Biochemist: The target is a COesterase domain-containing protein from Mycena chlorophos, possibly just one domain of it.

Target sequence: MHFKTLTALIVSTLAVSVAAGPTPTPLANGVVAWIVDFQGNGADLTGGSSDELTPVGTNAIQSGELDQQWGIIQDQNGDGGYSIRNVNSGTYLSYTAAYTGAQPLGAQLCGSQYDPVGWTFYETSKGPGFYNIVISPSGGPALAITSWSKDSSSVGNATPLTLQPYNPGSPAAEQEFVLYKPQ

Starting minibinder: MTEEERKKLEKKLEHNKSVKKNMTEEERKKGYKSSFRKIDPSGKLVLLSKPKTREEAVEDRIEFPEDLLKGLI

This is the structural model for those sequences.
């Protein structure tokens, strides 16, 4: 136990000496964050638009870009879910199937002026600041926000975010997001 | 928040205030119907208390940046 901690501290010391990366931000009501996927790309509201159904995907993080910053606010009146609001537009992170009542499996993430969703954050084994972001629709499996590598995505400029099955016993790297304070 | 980010947010806030001020009565009432819903952690369908009008949605987009600028969130 102590030896693993000492080994981790030695490795952490070397990492601190080489890496100057930010420290993950634990989830708290009202935190403003970059929501960063396994590739280091941030969730991004296309063009920062407040238009309904504006696509949300991932993009390289750019300091000062409000369309990549998200306010994460706990529902005070309900089940403890969170709304995720884009700092630039003030609109909510939602998904396309929410409008139609269709099954949300495979739905693309989008902005919505109206639908806060109520996202559940489950901390991953990496600890505070690392989350799976999940919904549990009636009559279907739990679904997590899922990113895609540029190499596996369609040709062009899209790096989509979609809802895919969430398996907590074997979580996918593509469903792990880390929160960082915008720099 | 940087000064540049603050100025961008203030500009968006002023835009939304103008949208609210200039909204016609017909526009104010337009909004989503009772299809607003979410799924709780147990999988139960939970209807939001009521649909939002366009006016209420714009008011949300005023209140949120105001709270950010005041440091309340």
């Amino acid at each position: 136990m102590h030896f693993k901690t000492l080994t981790a501290l030695i490795v952490s010391t070397l990492a601190v000496s080489v890496a100057a990366g930010p420290t993950p931000t634990p989830l708290a009501n009202g935190v403003v964050a970059w929501i960063v996927d396994f590739q280091g790309n941030g969730a991004d509201l296309t063009g920062g638009s407040s238009d309904e159904l504006t696509p949300v995907g991932t993009n390289a993080i750019q300091s000062g870009e409000l369309d990549q910053q998200w306010g994460i606010i706990q529902d005070q009146n309900g089940d403890g879910g969170y709304s995720i609001r884009n700092v630039n537009s003030g609109t909510y992170l939602s998904y396309t199937a929410a409008y139609t009542g269709a099954q949300p499996l495979g739905a693309q993430l989008c902005g919505s002026q109206y639908d806060p969703v109520g996202w559940t954050f489950y901390e991953t084994s990496k600890g505070p600041g690392f989350y799976n972001i999940v919904i549990s629709p009636s009559g279907g499996p739990a679904l997590a926000i899922t990113s895609w590598s540029k190499d596996s995505s369609s040709v062009g400029n899209a790096t989509p975010l979609t809802l895919q099955p969430y398996n907590p016993g074997s979580p996918a790297a593509e469903q792990e997001f880390v929160l960082y304070k915008p720099q | 928040m940087t000064e540049e980010e603050r100025k961008k947010l203030e500009k968006k806030l002023e835009h939304n205030k103008s949208v609210k001020k200039n909204m016609t009565e017909e526009e104010r009432k337009k909004g989503y119907k009772s299809s607003f819903r979410k799924i709780d952690p147990s999988g139960k369908l939970v209807l939001l208390s009521k649909p939002k009008t366009r006016e209420e949605a714009v008011e949300d987009r005023i209140e949120f940046p105001e709270d950010l600028l005041k440091g309340l969130i």

Structural biologist: All the structures and binding effects here come from computation, not from laboratory measurement.

Biochemist: Is K to Y at position 12 likely to make the binder stickier?

Structural biologist: No, likely far less sticky. The binder's K12, in helix 1, only grazes target N88, yet with tyrosine no reliable complex emerges. A rigid ring may fit poorly there, but such light contact explains little.

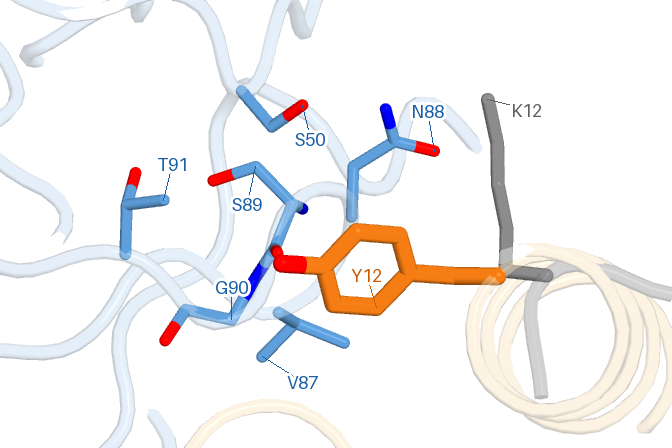
K to Y at position 12 near target N88, overlaid on the earlier pose, with the old side chain gray, the new orange and target residues blue. Dashes in these pictures mark polar contacts in a single prediction; the description keeps to bonds found in a majority of the models.

Biochemist: Suppose we introduce Y to F at position 32, K to E at 44 and K to E at 52. What happens?

Structural biologist: Binding probably weakens. The binder's F32 keeps target Y99 and Y114 but loses target E52. Loop position 52 also lets go of Y114, perhaps because glutamate suits an aromatic ring less than lysine does. Position 44 has no steady partner, and new contacts elsewhere apparently don't compensate.

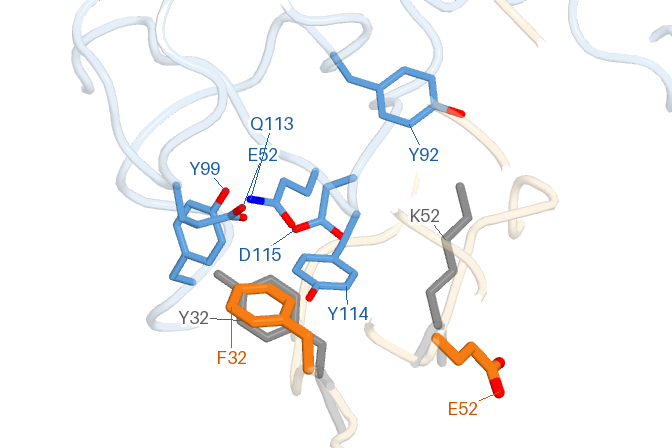
Y to F at position 32 and K to E at 52, with target E52, Y99 and Y114.

Biochemist: If I combine Y to F at position 32, K to E at 44 and I to L at 73, does binding go down?

Structural biologist: No, it is predicted to rise, and this becomes the reference. The binder's terminal L73 settles against target G30 and I73, which isoleucine only skimmed, while F32 retains Y114. Leucine's branching may fit better, though this variant also differs from the previous one in keeping K52.

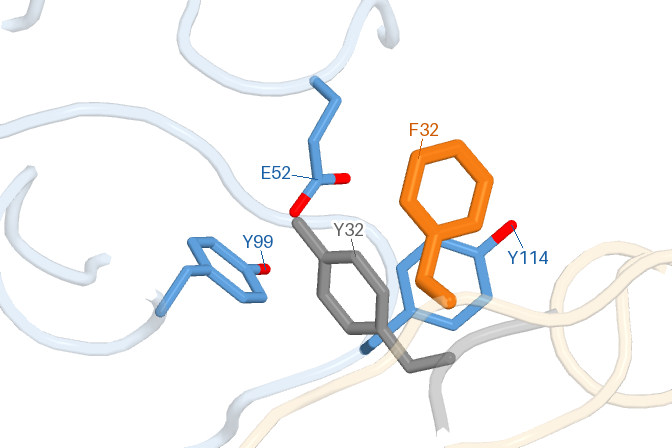
Y to F at position 32, with target E52, Y99 and Y114.

Biochemist: Which way does binding move with E to F at position 5, T to W at 53, R to H at 61 and L to M at 73?

Structural biologist: Steeply downward in the prediction, with no dependable pose. The binder's E5 hydrogen-bonds to target Q69, and its R61 to Q113. Phenylalanine cannot make that bond and histidine may not reach, but neither mutation is isolated.

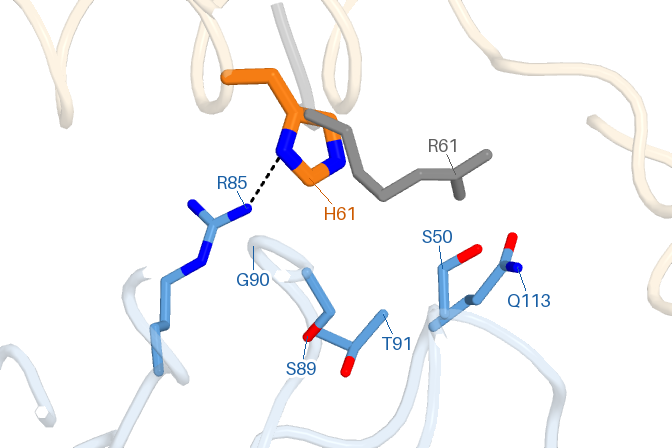
R to H at position 61, with target G90 and Q113.

Biochemist: Are S to A at position 34, A to L at 57, F to Q at 64 and L to Q at 73 likely to make it stickier?

Structural biologist: No, likely much less sticky, and the placement becomes uncertain. The binder's F64, in helix 3, covers target I73, R85 and G90. Glutamines at 64 and 73 replace hydrophobic contacts with polar groups, while leucine at 57 may crowd target Y114.

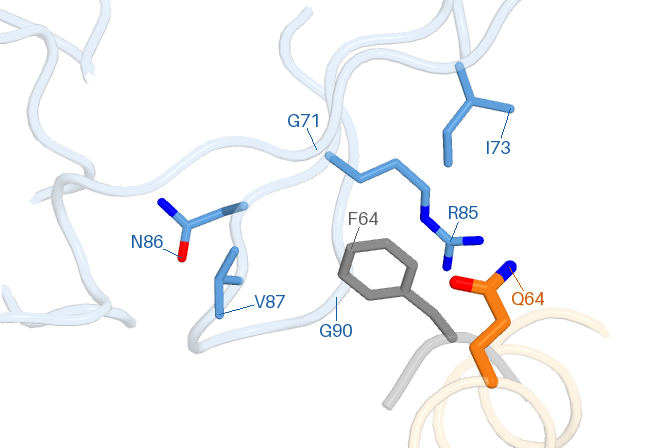
F to Q at position 64, overlaid on the reference pose, with target I73, R85 and G90.

Biochemist: Suppose we try L to R at position 45, L to N at 48, A to E at 57 and R to I at 61?

Structural biologist: Binding probably weakens greatly, leaving no convincing complex. Isoleucine cannot reproduce the hydrogen bond from binder R61 to target Q113. Charges also replace the nonpolar L45 and A57, which rest against target S138 and Y114. Any of these could contribute.

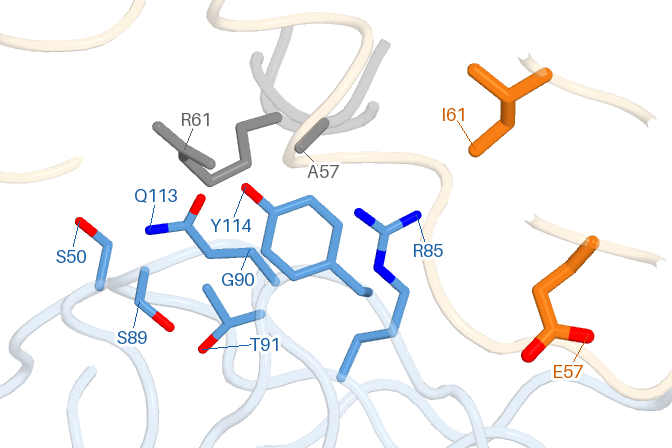
R to I at position 61 and A to E at 57, overlaid on the reference pose, with target Q113 and Y114.

Biochemist: So with K to Y at position 20, does binding go down?

Structural biologist: No, modelled binding goes up, and Y20 joins the reference. Neither side chain at this helix 1 position steadily contacts the target. Elsewhere, binder R37 gains a backbone-to-backbone hydrogen bond with target V117, so I infer an indirect effect, perhaps through the binder's fold.

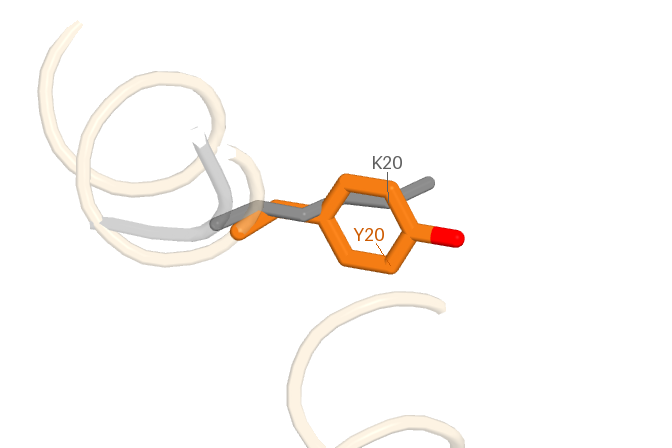
K to Y at position 20, with no target residue close enough to draw.

Biochemist: Which direction does binding move with K to E at position 52 alone?

Structural biologist: Sharply downward, by prediction, and no trustworthy pose remains. In this reference, binder K52 hydrogen-bonds to target Y92 and lies against Y114. A shorter, negative side chain presumably cannot fill that role in this particular arrangement.

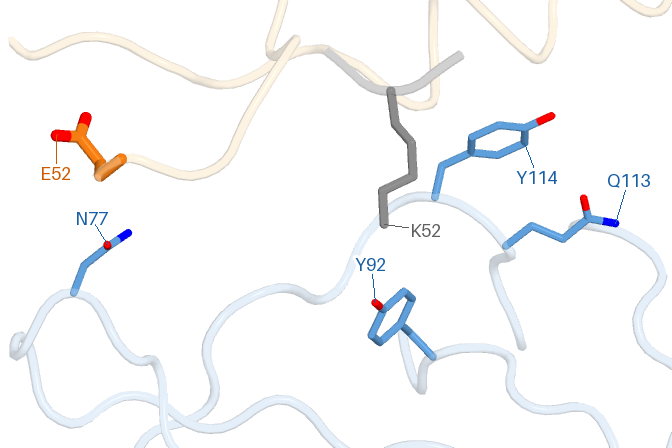
K to E at position 52, overlaid on the reference pose, with target Y92 and Y114.

Biochemist: Are K to Q at position 12, K to T at 38, K to R at 52 and T to L at 53 likely to add stickiness?

Structural biologist: No, they likely remove a great deal. The binder's K38, in strand 1, forms a salt bridge with target D79, which short, neutral threonine cannot. R52 keeps target Y114 but loses the Y92 bond, and L53 drifts off Y114. The lost polar links are plausible causes.

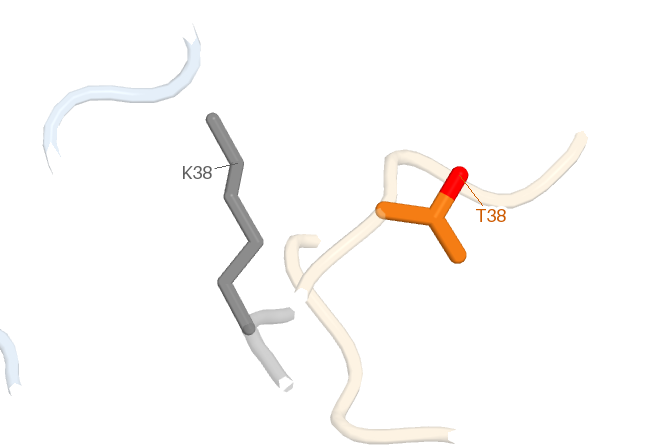
K to T at position 38, with the old binder overlaid on the new pose and no target residue close enough to draw.

Biochemist: Suppose I introduce E to A at position 5, R to Y at 37, D to F at 60 and L to E at 73?

Structural biologist: Binding probably falls a long way, and the pose is unresolved. The side-chain hydrogen bonds from binder E5 to target Q69 and binder D60 to target Y92 cannot survive, and hydrophobic L73 becomes charged. R37 bonds through its backbone, so that substitution is harder to judge.

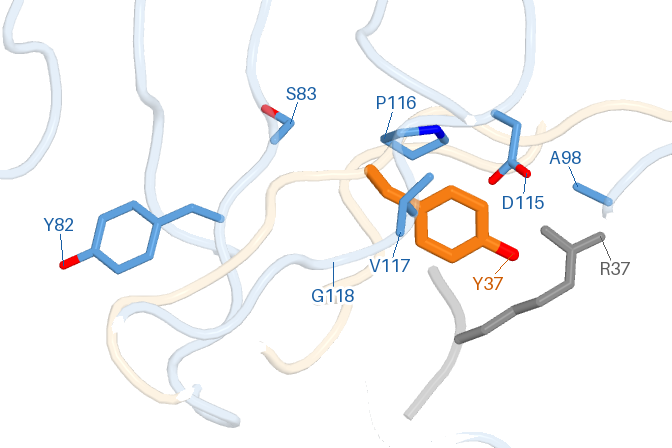
R to Y at position 37, overlaid on the reference pose, with target V117.

Biochemist: If I make F to R at position 32, I to V at 39 and F to Y at 64, does binding go down?

Structural biologist: Yes, a large drop is predicted, with no secure docking. The binder loses its ring against target Y114 and shortens the side chain against S136. Position 64 gains a hydroxyl, possibly unwelcome near target I73 and V87. The effects can't be separated.

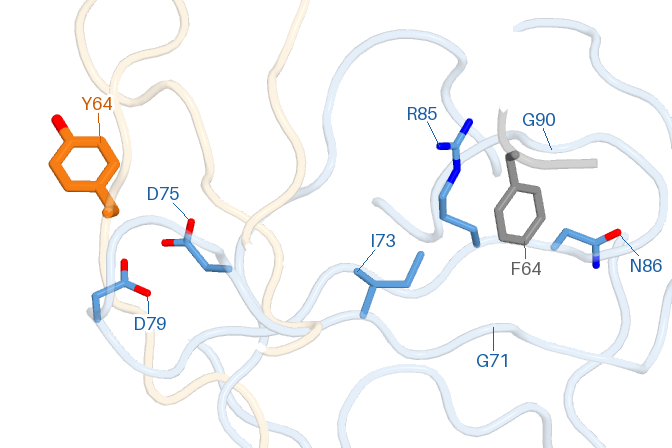
F to Y at position 64, overlaid on the reference pose, with target I73, R85 and G90.

Biochemist: Where does binding go with K to E at position 7, S to P at 49 and V to T at 58?

Structural biologist: Far downward in the prediction, without a credible pose. None of these binder residues steadily touches the target, so contacts don't explain it. Proline might distort the loop at 49.

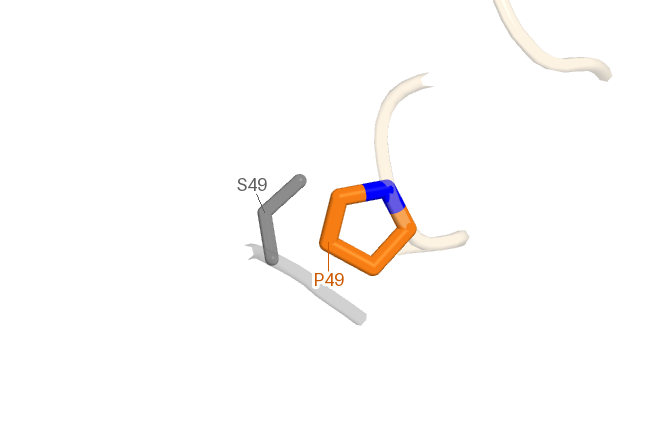
S to P at position 49, overlaid on the reference pose, with no target residue close enough to draw.

Biochemist: Is it likely stickier with E to D at position 5, L to S at 9, S to P at 35 and R to Y at 54?

Structural biologist: No, likely far less sticky, with its position undetermined. The binder's E5, which meets target G64, L66 and Q69, gets shorter. The other residues touch the target only lightly, so losing leucine from helix 1 or stiffening a loop could act through the fold.

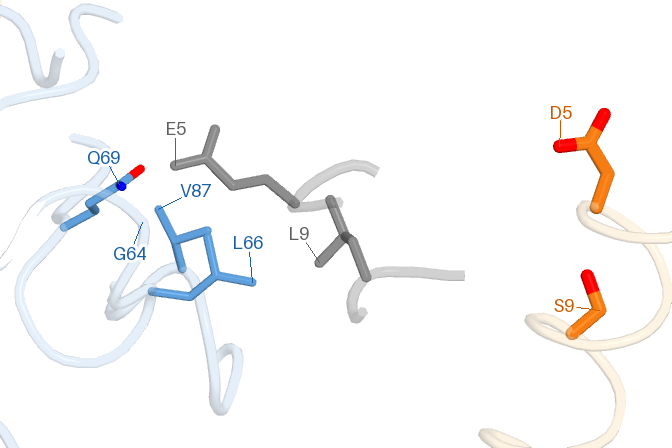
E to D at position 5 and L to S at 9, overlaid on the reference pose, with target L66, Q69 and V87.

Biochemist: Suppose we combine K to E at position 21, K to E at 52, V to T at 58 and P to A at 65?

Structural biologist: Binding likely improves, and all four enter the reference. The binder's E52 loses target Y92 and just brushes Y114, but the pose shifts. Binder D60 gains a salt bridge with target R85, R61 bonds to the backbone of S89, and K50 meets P116, while the V117 bond disappears.

Positions 21, 58 and 65 make no steady contact. Replacing proline may let helix 3 settle differently, though that is untested alone. Evidently the cost of glutamate at 52 depends on its context.

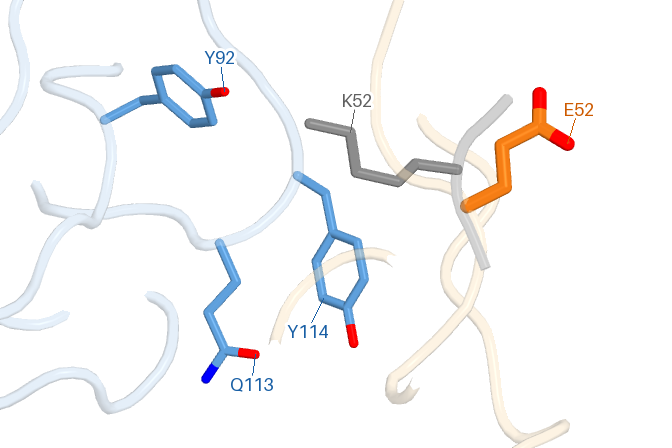
K to E at position 52, with target Y92, Q113 and Y114.

Biochemist: With E to D at position 5, K to P at 38 and L to P at 73, does binding go down?

Structural biologist: Yes, it is expected to drop. The binder's D5 keeps target Q69 and L66 but loses G64. P38 gives up the D79 salt bridge and a bond to the G118 backbone, and P73 hardly reaches G30. These losses seem to outweigh the contacts gained elsewhere.

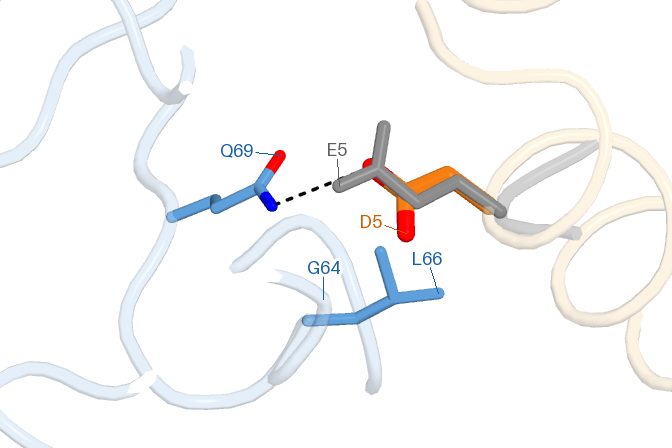
E to D at position 5, with target G64, L66 and Q69.

Biochemist: Which way with S to D at position 34, S to L at 35 and A to L at 57?

Structural biologist: Strongly downward, as modelled, with no settled pose. The binder's serines skim the target around Y99, and A57 sits against Y114. Every variant enlarging position 57 fares badly, suggesting limited room, but always alongside other mutations.

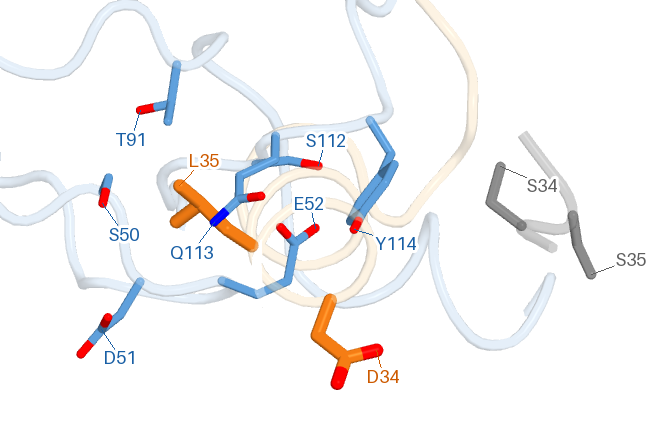
S to D at position 34 and S to L at 35, overlaid on the reference pose, with target E52 and Y114.

Biochemist: Are S to T at position 49, E to N at 52, R to M at 54 and L to Q at 68 likely to make it stickier?

Structural biologist: No, likely much less sticky. The first three keep their faint contacts. In helix 3, however, polar Q68 scarcely touches target V87, which leucine covered. Binder R61 also loses target S89, and L73 trades G30 for V32. I suspect the lost hydrophobic contact at 68 loosens this region.

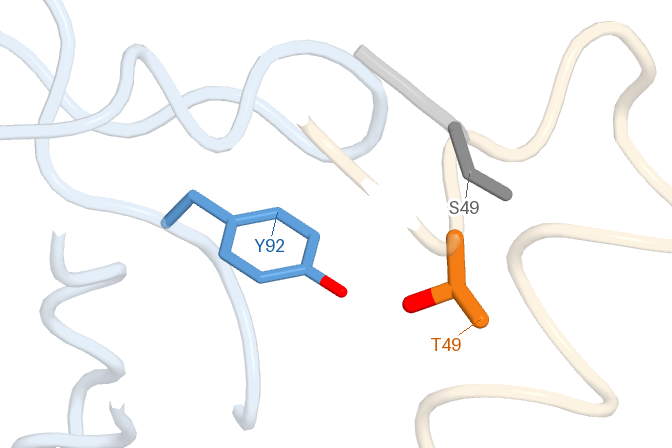
S to T at position 49, with target Y92.

Biochemist: Suppose I introduce S to H at position 34, F to N at 36, I to F at 39 and P to Y at 51?

Structural biologist: Binding probably weakens. The binder's N36 loses the contact phenylalanine made with target D115, although H34 picks it up. Y51 keeps Y114 and adds a hydrogen bond to Y92, while F39 only grazes the target. The contacts don't clearly explain the decline.

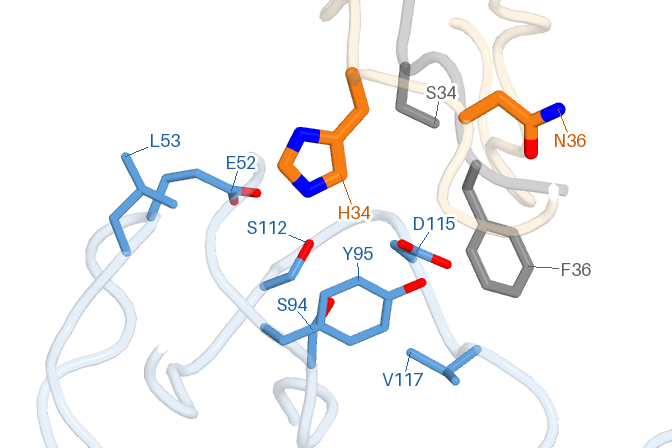
F to N at position 36 and S to H at 34, with target D115 and V117.

Biochemist: Which design is best overall, and what does this target want?

Structural biologist: The reference that gained E21, E52, T58 and A65, while carrying Y20, F32, E44 and L73. It is predicted to bind far better than the start, with a confident interface.

Final sequence: MTEEERKKLEKKLEHNKSVYENMTEEERKKGFKSSFRKIDPSGELVLLSKPETREEATEDRIEFAEDLLKGLL

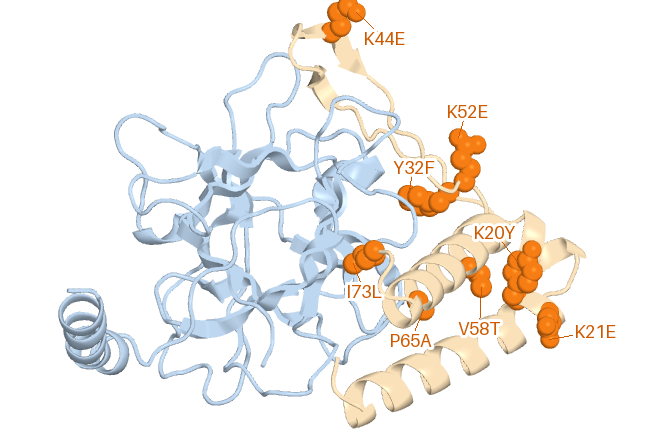
The final complex, with the target pale blue, the binder pale orange and side chains that differ from the start as orange spheres.

Structural biologist: The predictions favor hydrophobic binder residues F64, L68 and L73 over target I73, V87 and G30, with aromatic F32 and compact P51 and A57 around target Y114. They also favor charged side chains with the reach to make polar links: binder E5 to target Q69, K8 to the G64 backbone, K38 to D79, D60 to R85 and Y92, and R61 to S89 and Q113.

They disfavor tyrosine at 12 and variants with polar replacements at 64, 68 or 73, bulk at 57, or new loop prolines, though most of that evidence comes from combined mutations. Residues away from the interface can matter too, and a mutation such as K to E at position 52 has to be judged together with its companions.